Target sequence, a PTS EIIB type-3 domain-containing protein from Lacticaseibacillus: MVQKLILLVCSAGMSTSLLVSRMTDAASDAGVDAQVVAIGSADVNAELATVTPAVIMVAPQVSYLATQLRAKLDVPVAVMDTHDYATLAGPRLLQSALDAIQRASAHA

Starting nanobody sequence: DVQLQASGGGSVQAGGSLRLSCVASQNIDSFVYIGWYRQVPGSQRERVALIYNGKAIYAGSVEGRFTISRDNAKNSIYLQMNNLKPEDSAVYYCRALYNGIYWGQGTQVTVSS

Here is the predicted structure of the unmutated complex.
Amino acid sequence: MVQKLILLVCSAGMSTSLLVSRMTDAASDAGVDAQVVAIGSADVNAELATVTPAVIMVAPQVSYLATQLRAKLDVPVAVMDTHDYATLAGPRLLQSALDAIQRASAHA
Amino acid sequence: DVQLQASGGGSVQAGGSLRLSCVASQNIDSFVYIGWYRQVPGSQRERVALIYNGKAIYAGSVEGRFTISRDNAKNSIYLQMNNLKPEDSAVYYCRALYNGIYWGQGTQVTVSS
Repeated sequence: MVQKLILLVCSAGMSTSLLVSRMTDAASDAGVDAQVVAIGSADVNAELATVTPAVIMVAPQVSYLATQLRAKLDVPVAVMDTHDYATLAGPRLLQSALDAIQRASAHA
Repeated sequence: DVQLQASGGGSVQAGGSLRLSCVASQNIDSFVYIGWYRQVPGSQRERVALIYNGKAIYAGSVEGRFTISRDNAKNSIYLQMNNLKPEDSAVYYCRALYNGIYWGQGTQVTVSS
């Protein structure tokens, strides 16, 4: 019914569109029905008032937001691995997002 | 890479109607959501109506008076605004969530009493 929304909370930078593209390609290649969206930290609260992501993936540069978001939300929140984020490792970041979703389902 | 073009604003007396249009540069079905926000000077932009997962979502202040609709063949959405009130006066923006956030140009709606 509903496609899984993977919401990336990124620091400012040009690389976010390429990361989104690589994660999207990895999802398509793996037959995973997910949509990947990147937003900046300033937009997080406004977007969460509208959408309910399956997982929030936070850039390591703004990792303090992960603690804040976990304290107020039931949605799984993970911090993207520094090396994977820096190298735009789409398949690895996609798998990290899916693992976070699975862990939340197992404990809910 | 997503472009949104809003139009249809204008001036009407209270009780009147207007229809806003927004044309997207790609299929409406590709967006997580698409819809309308509005801004009164000095305030933050606020949600008015969105199409999210095929369902219309409305702000409480406009429910029953405004109707959002889409025409996928034209990559367009519409906002039919009926029984307009002076408090509906604002700049209206088309907004989409896709791989990021995208805004259209604003279109002014002015409702005089």

The site on the target combined a largely nonpolar set of strand residues (L5 and Q35 through I39), a helix bearing the acids D43 and E47 along with T50, and the following loop at V51 and T52. All structures and binding changes described here were predicted by computation, and none was measured.

In the starting binder's CDR1, the backbone of S30 hydrogen-bonded to target Q35, V32 rested against target L5 and Q35, and Y33 lay over target E47, T50 and V51. In CDR2, Y52 met the target loop. In CDR3, R95 formed a salt bridge with target E47, L97 sat on target V37, the backbone of N99 paired with that of target A38, and I101 covered target I39 and D43. Residues are numbered sequentially along each chain, not by an antibody scheme. Each step mutated the parent sequence, meaning the best binder up to that point, and was compared with it.

## Step 1: D29S

D29S was predicted to leave binding about the same, and the parent sequence was kept. Neither the aspartate nor the serine at this CDR1 position made a lasting contact with the target, which probably explains why removing the charge mattered so little.

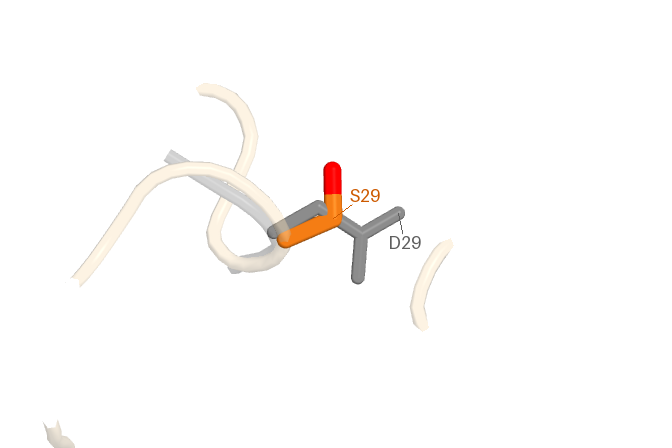
Binder mutation D29S, with the old side chain gray and the new one orange; target residues, blue in these close-ups, are too distant to appear here. In every panel, a dashed line is a polar contact in that particular model; the text counts only contacts that most of the models share.

## Step 2: V32L+G100W

V32L+G100W was predicted to weaken binding greatly and was dropped. Binder V32 had rested on target L5 and Q35, while G100 in CDR3 only grazed target V37 and A38. The variant could not be placed reliably on the target, so its contacts were unknown. Both mutations added bulk and crowding was plausible, but neither could be singled out.

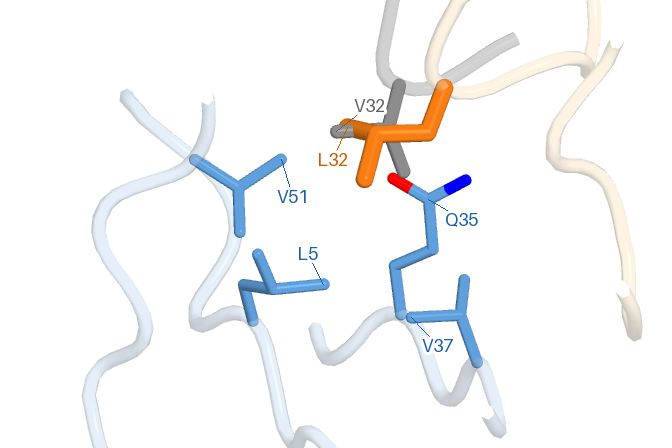
Binder mutation V32L beside target L5, Q35, V37 and V51.

## Step 3: Y33E+N99T

Y33E+N99T was predicted to strengthen binding greatly, and the variant became the parent sequence. In CDR3, T99 preserved the main-chain hydrogen bond to target A38 and added a contact with V20 on a target helix. Threonine favors an extended backbone and carries a methyl group, so it may have suited both the strand pairing and the nonpolar neighbor.

In CDR1, E33 gave up the tyrosine's packing and its hydrogen bond to target E47, bonding to target T50 instead. This also brought a negative charge near target E47, ordinarily a liability. Elsewhere, binder Y98 lost its backbone hydrogen bond to target Q35. The contacts therefore explained the gain only in part, and the credit belonged to the pair.

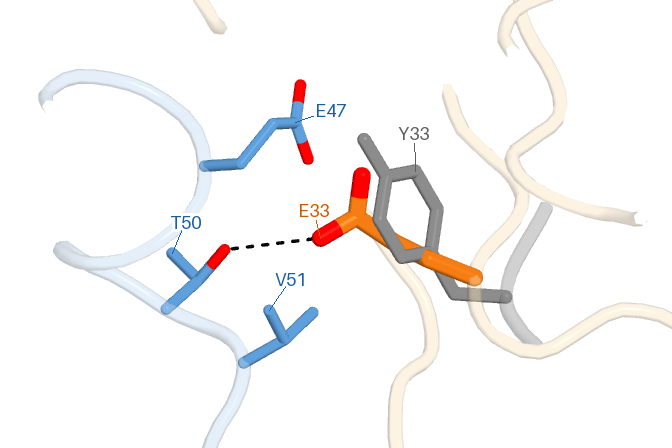
Binder mutation Y33E with target E47, T50 and V51.

## Step 4: F31N+I101L

F31N+I101L was computed to be highly unfavorable and was not kept. F31 in CDR1 had made no persistent target contact, whereas binder I101 had lain against target I39 and D43. No dependable binding geometry emerged for the variant. Leucine's different branching may have fitted poorly, or the phenylalanine may have supported the shape of its own loop.

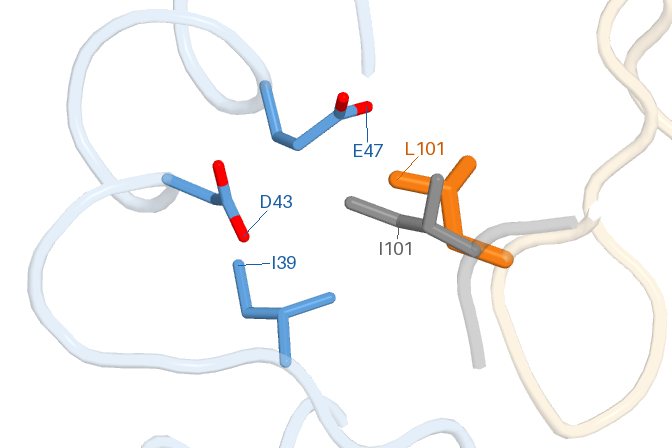
Binder mutation I101L, overlaid on the parent sequence's pose, with target I39, D43 and E47.

## Step 5: G100D

G100D was predicted to diminish binding sharply, so the parent sequence stood. Like the glycine, the aspartate only brushed target V37 and A38, and the contacts did not account for the loss. One possibility was that another negative charge was poorly tolerated near a site already containing target D43 and E47.

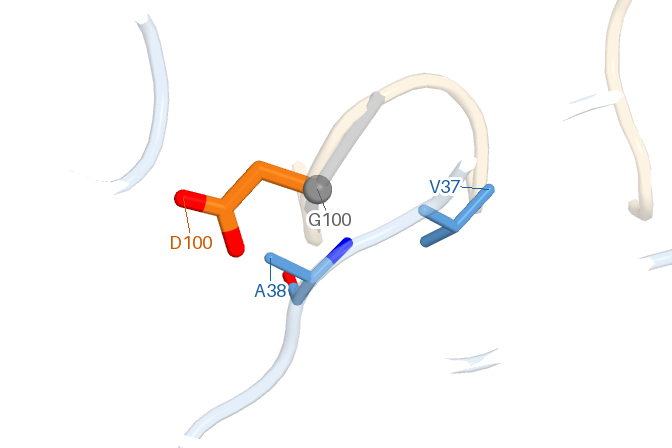
Binder mutation G100D next to target V37 and A38.

## Step 6: E33Y+G100R

E33Y+G100R was predicted to weaken binding and was set aside. The restored tyrosine recovered its hydrogen bond to target E47 and its packing across target E47, T50 and V51, while binder Y52 lost contact with target T50. Binder R100 remained at the fringe of target V37 and A38. Because the reversion came with a second mutation, this step did not establish that glutamate was better than tyrosine at position 33.

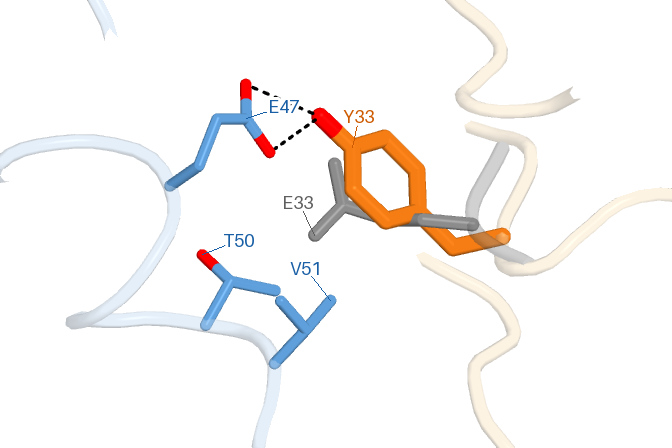
Binder mutation E33Y alongside target E47, T50 and V51.

## Step 7: F31Y+Y98R

F31Y+Y98R was computed to be unfavorable, and neither mutation was carried forward. Binder position 31 stayed out of steady contact with either ring, and R98 skimmed target Q35, V36 and V37 much as Y98 had. The contacts offered no explanation, although a change in the conformation of either loop was possible.

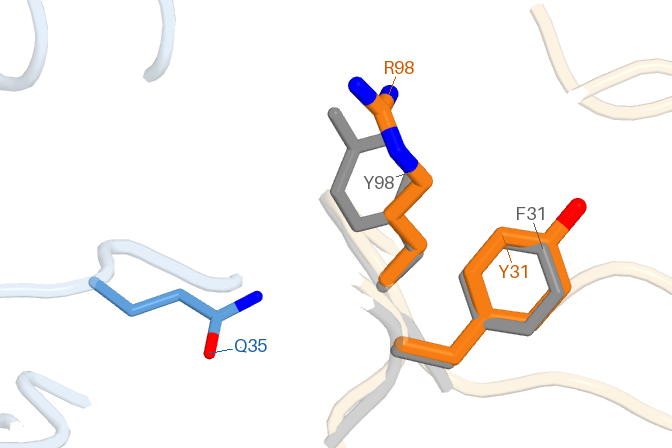
Binder mutations F31Y+Y98R with target Q35.

## Step 8: L97W+Y98H

L97W+Y98H was predicted to diminish binding severely and was discarded. Binder L97 had sat against target V37, with its neighbor Y98 only lightly touching the same strand. The variant had no trustworthy placement from which to read new contacts. Tryptophan may have been too large for the space leucine occupied, though the histidine could also have contributed.

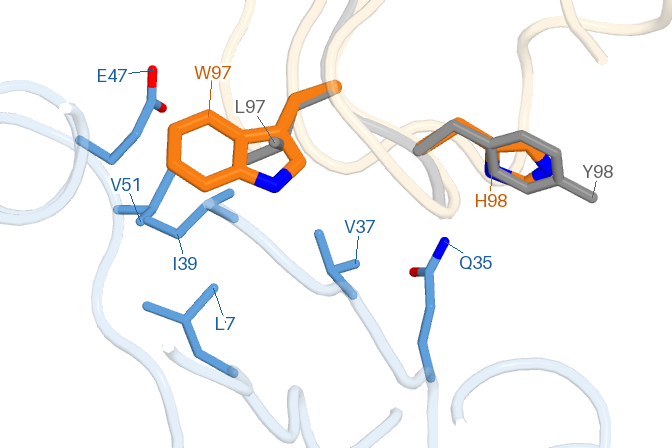
Binder mutations L97W+Y98H, overlaid on the parent sequence's pose, with target L7, Q35, V37, I39, E47 and V51.

## Step 9: L97I

L97I was predicted to weaken binding markedly, and leucine was retained. Where the leucine had contacted target V37, the isoleucine variant gave no well-defined complex. The two residues share the same size and similar hydrophobicity, but isoleucine branches next to the backbone. The result suggested that this CDR3 position depended on side-chain shape as well as nonpolar character.

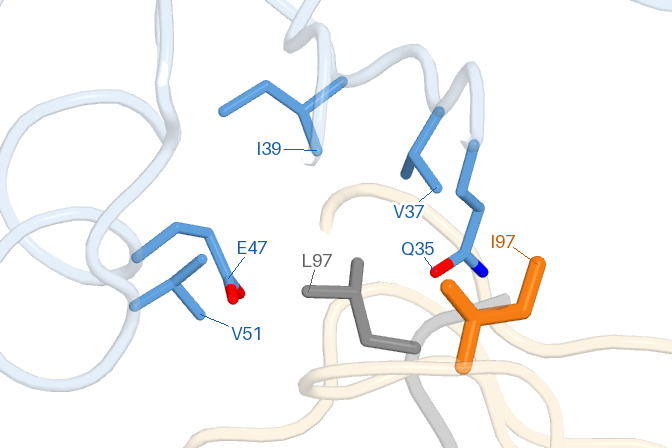
Binder mutation L97I among target Q35, V37, I39, E47 and V51.

## Step 10: R95K

R95K was predicted to boost binding, and it joined Y33E+N99T in the parent sequence. The lysine maintained the salt bridge that arginine had made with target E47, and binder I101 now also pressed against that glutamate. Lysine carries the same charge on a smaller end group, which may have let CDR3 settle more closely around the target helix. As the only mutation in this step, it could be credited with the gain.

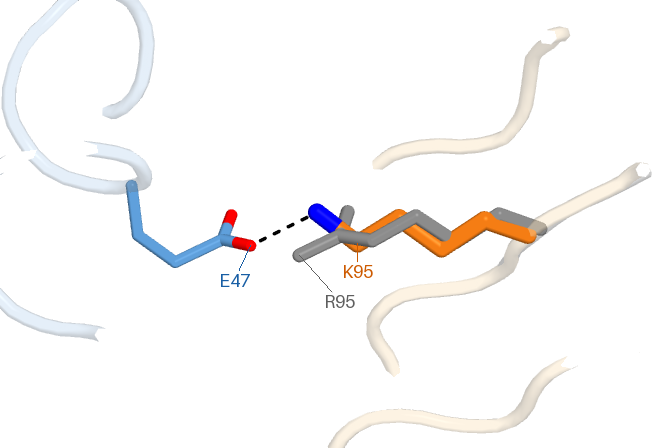
Binder mutation R95K with target E47.

## Step 11: G100A+I101K

G100A+I101K was computed to be strongly unfavorable and was not adopted. Binder K101 formed a salt bridge with target D43, replacing the isoleucine's packing against target I39, D43 and E47. Binder A100, like glycine, hardly engaged target V37 and A38. Target T50 also gained a contact with binder framework residue R47 and lost its contact with binder Y52. An exposed charge pair may have been poor compensation for nonpolar packing, but the alanine's share of the loss was not isolated.

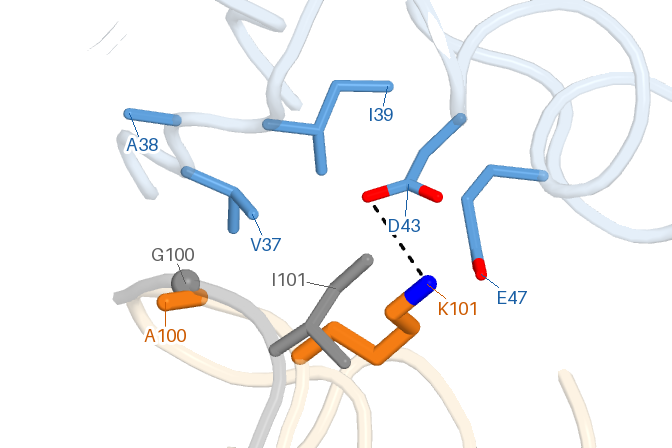
Binder mutations G100A+I101K near target V37, A38, I39, D43 and E47.

## Step 12: Y52E

Y52E was predicted to diminish binding, so the tyrosine stayed. This CDR2 residue had lain against target T50 and V51 and hydrogen-bonded to the backbone of target T52. Glutamate lost that bond and made only glancing contact with target T50 and V51. This uncharged patch seemed better served by a broad aromatic side chain than by a shorter, charged one.

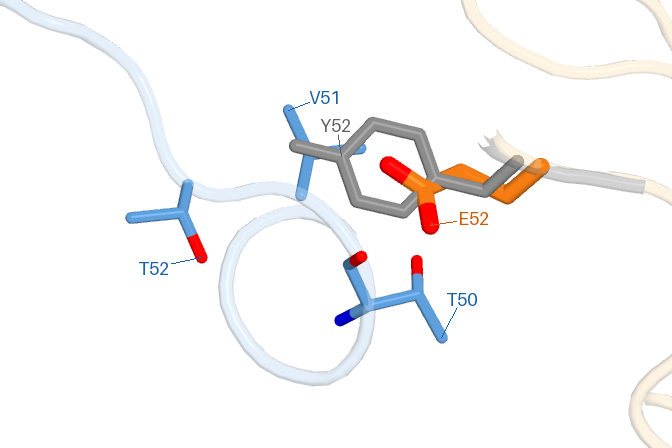
Binder mutation Y52E beside target T50, V51 and T52.

## Step 13: V32R+I57T

V32R+I57T was predicted to weaken binding greatly and was dropped. In the parent sequence, binder V32 nestled against target L5 and V51. Arginine kept the contact with target L5, traded target V51 for Q35, and hydrogen-bonded to target Q35 and the backbone of target Q3. In CDR2, T57 lost the isoleucine's faint contact with target T50, and binder R47 no longer bonded to the backbone of target A46. The new polar contacts may not have repaid the loss of a compact hydrophobic fit, though either mutation could have been responsible.

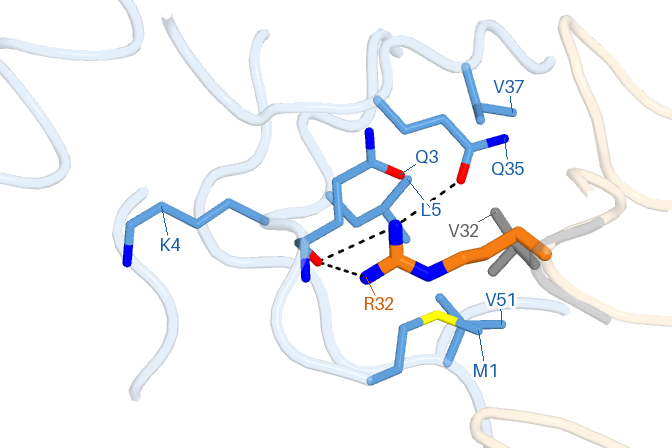
Binder mutation V32R with nearby target residues, including Q3, L5, Q35 and V51.

## Step 14: S30K+G100S

S30K+G100S was computed to be roughly neutral, and the parent sequence was unchanged. Binder position 30 bonded to target Q35 through its backbone, an interaction that lysine preserved. Binder S100 stayed in marginal contact with target V37 and A38. Unless the two effects canceled, glycine was not essential at position 100, and a small, uncharged polar residue could stand in.

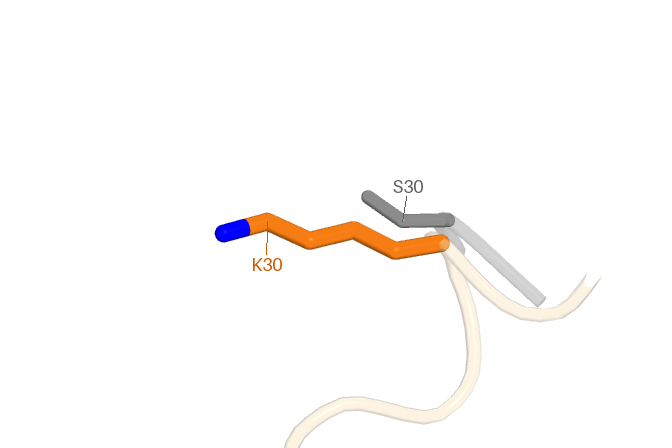
Binder mutation S30K, with no target residue near enough to be drawn.

## Step 15: S30H+T99W

S30H+T99W was predicted to diminish binding steeply and was not kept. Binder S30 had bonded to target Q35, and binder T99 had touched target V20 while pairing with the backbone of target A38. The variant's position on the target was uncertain. Since position 30 had apparently accepted lysine, the bulky tryptophan beside the target strand was the likelier cause, but it was not tested alone.

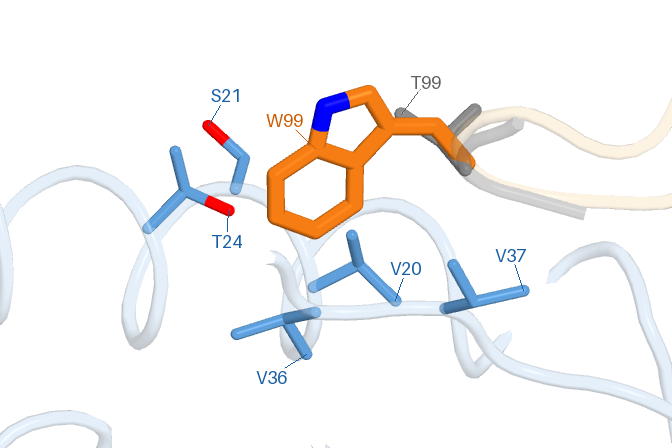
Binder mutation T99W, overlaid on the parent sequence's pose, with target V20, S21, T24, V36 and V37.

## Step 16: L97F

L97F was computed to be very unfavorable, leaving the parent sequence in place. Leucine had contacted target V37 and E47, and phenylalanine reached these as well as target L7, I39 and V51. That wider, mostly hydrophobic contact did not by itself explain the loss. The rigid ring may have fitted only at the cost of strain, consistent with the shape preference suggested by L97I.

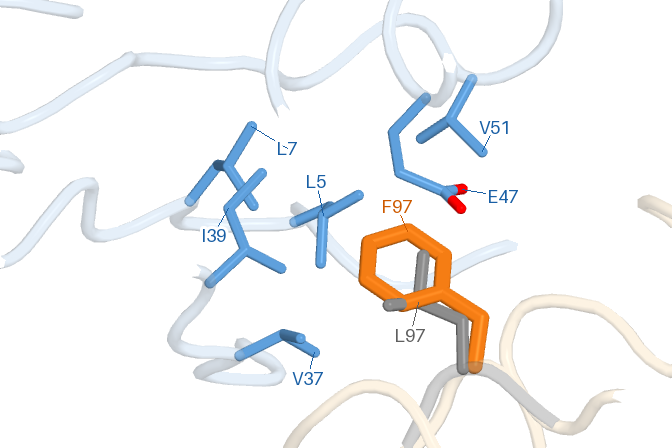
Binder mutation L97F among target L5, L7, V37, I39, E47 and V51.

## Step 17: L97I+Y98S

L97I+Y98S was predicted to weaken binding severely and was discarded. Binder L97 had rested on target V37 and E47, with binder Y98 at the margin of the target strand, but the variant yielded no reliable arrangement. L97I alone had been similarly costly before, and shrinking its neighbor to serine did not rescue it.

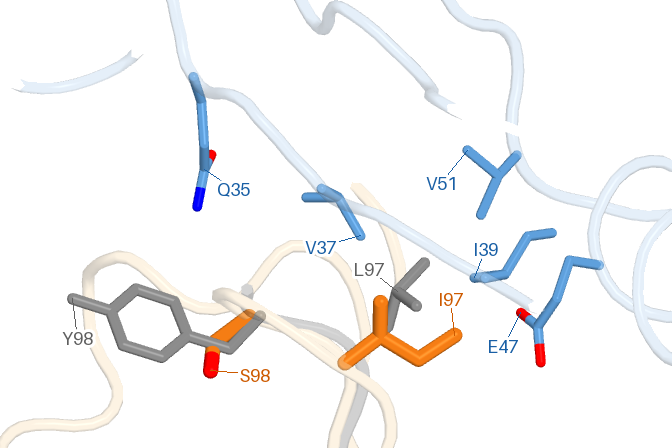
Binder mutations L97I+Y98S, overlaid on the parent sequence's pose, with target Q35, V37, I39, E47 and V51.

## Step 18: L97I

L97I, now made alone in the parent sequence carrying K95, was again computed to be highly unfavorable and was not retained. The leucine's contacts with target V37 and E47 gave way to a complex too uncertain to interpret. The preference for leucine thus held with either arginine or lysine at binder position 95.

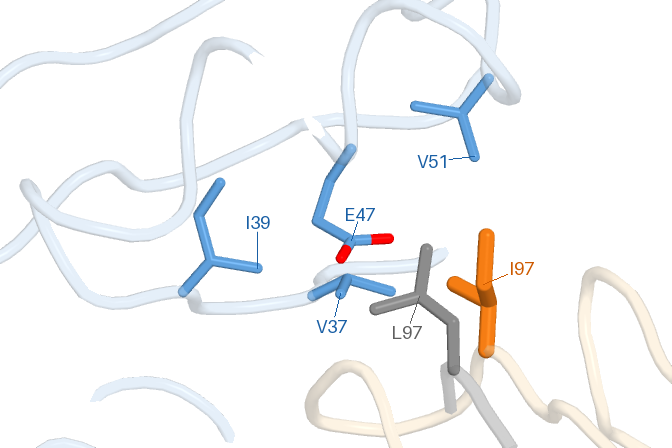
Binder mutation L97I with target V37, I39, E47 and V51.

## The final design and what the target favored

The best design carried Y33E+R95K+N99T, from steps 3 and 10. It was predicted to bind far more strongly than the starting nanobody, and its interface was modelled with confidence.

Final sequence: DVQLQASGGGSVQAGGSLRLSCVASQNIDSFVEIGWYRQVPGSQRERVALIYNGKAIYAGSVEGRFTISRDNAKNSIYLQMNNLKPEDSAVYYCKALYTGIYWGQGTQVTVSS

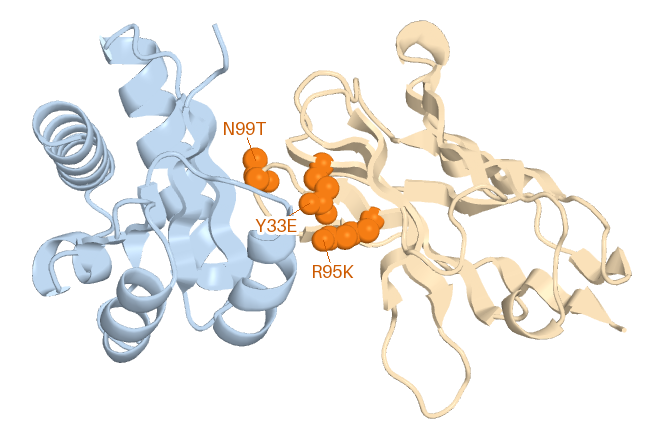
The whole final complex, with the target pale blue, the binder pale orange and the side chains that differ from the start as orange spheres.

The predictions favored a CDR3 that bridged the target's strand and acidic helix with closely fitting side chains. That meant lysine over arginine at binder position 95 to pair with target E47, leucine at 97 against target V37, and isoleucine at 101 across target I39, D43 and E47. Binder T99, by target V20 and A38, was favored together with binder E33, which bonded to target T50. A compact valine at binder position 32 and a tyrosine at 52 covered the patch around target L5, T50 and V51, while binder S30 and R47 added hydrogen bonds involving backbone atoms. The evidence for binder positions 32, 33, 99 and 101 came only from paired mutations.

The clearest things to avoid in the binder were isoleucine or an aromatic ring at 97 and an acid at 52 or 100. Paired mutations also cautioned against long, positive side chains at 32 or 101 and great bulk at 99 or 100. Added contacts did not reliably improve predicted binding, and the predictions generally favored preserving the shapes of the aliphatic side chains already seated on the target.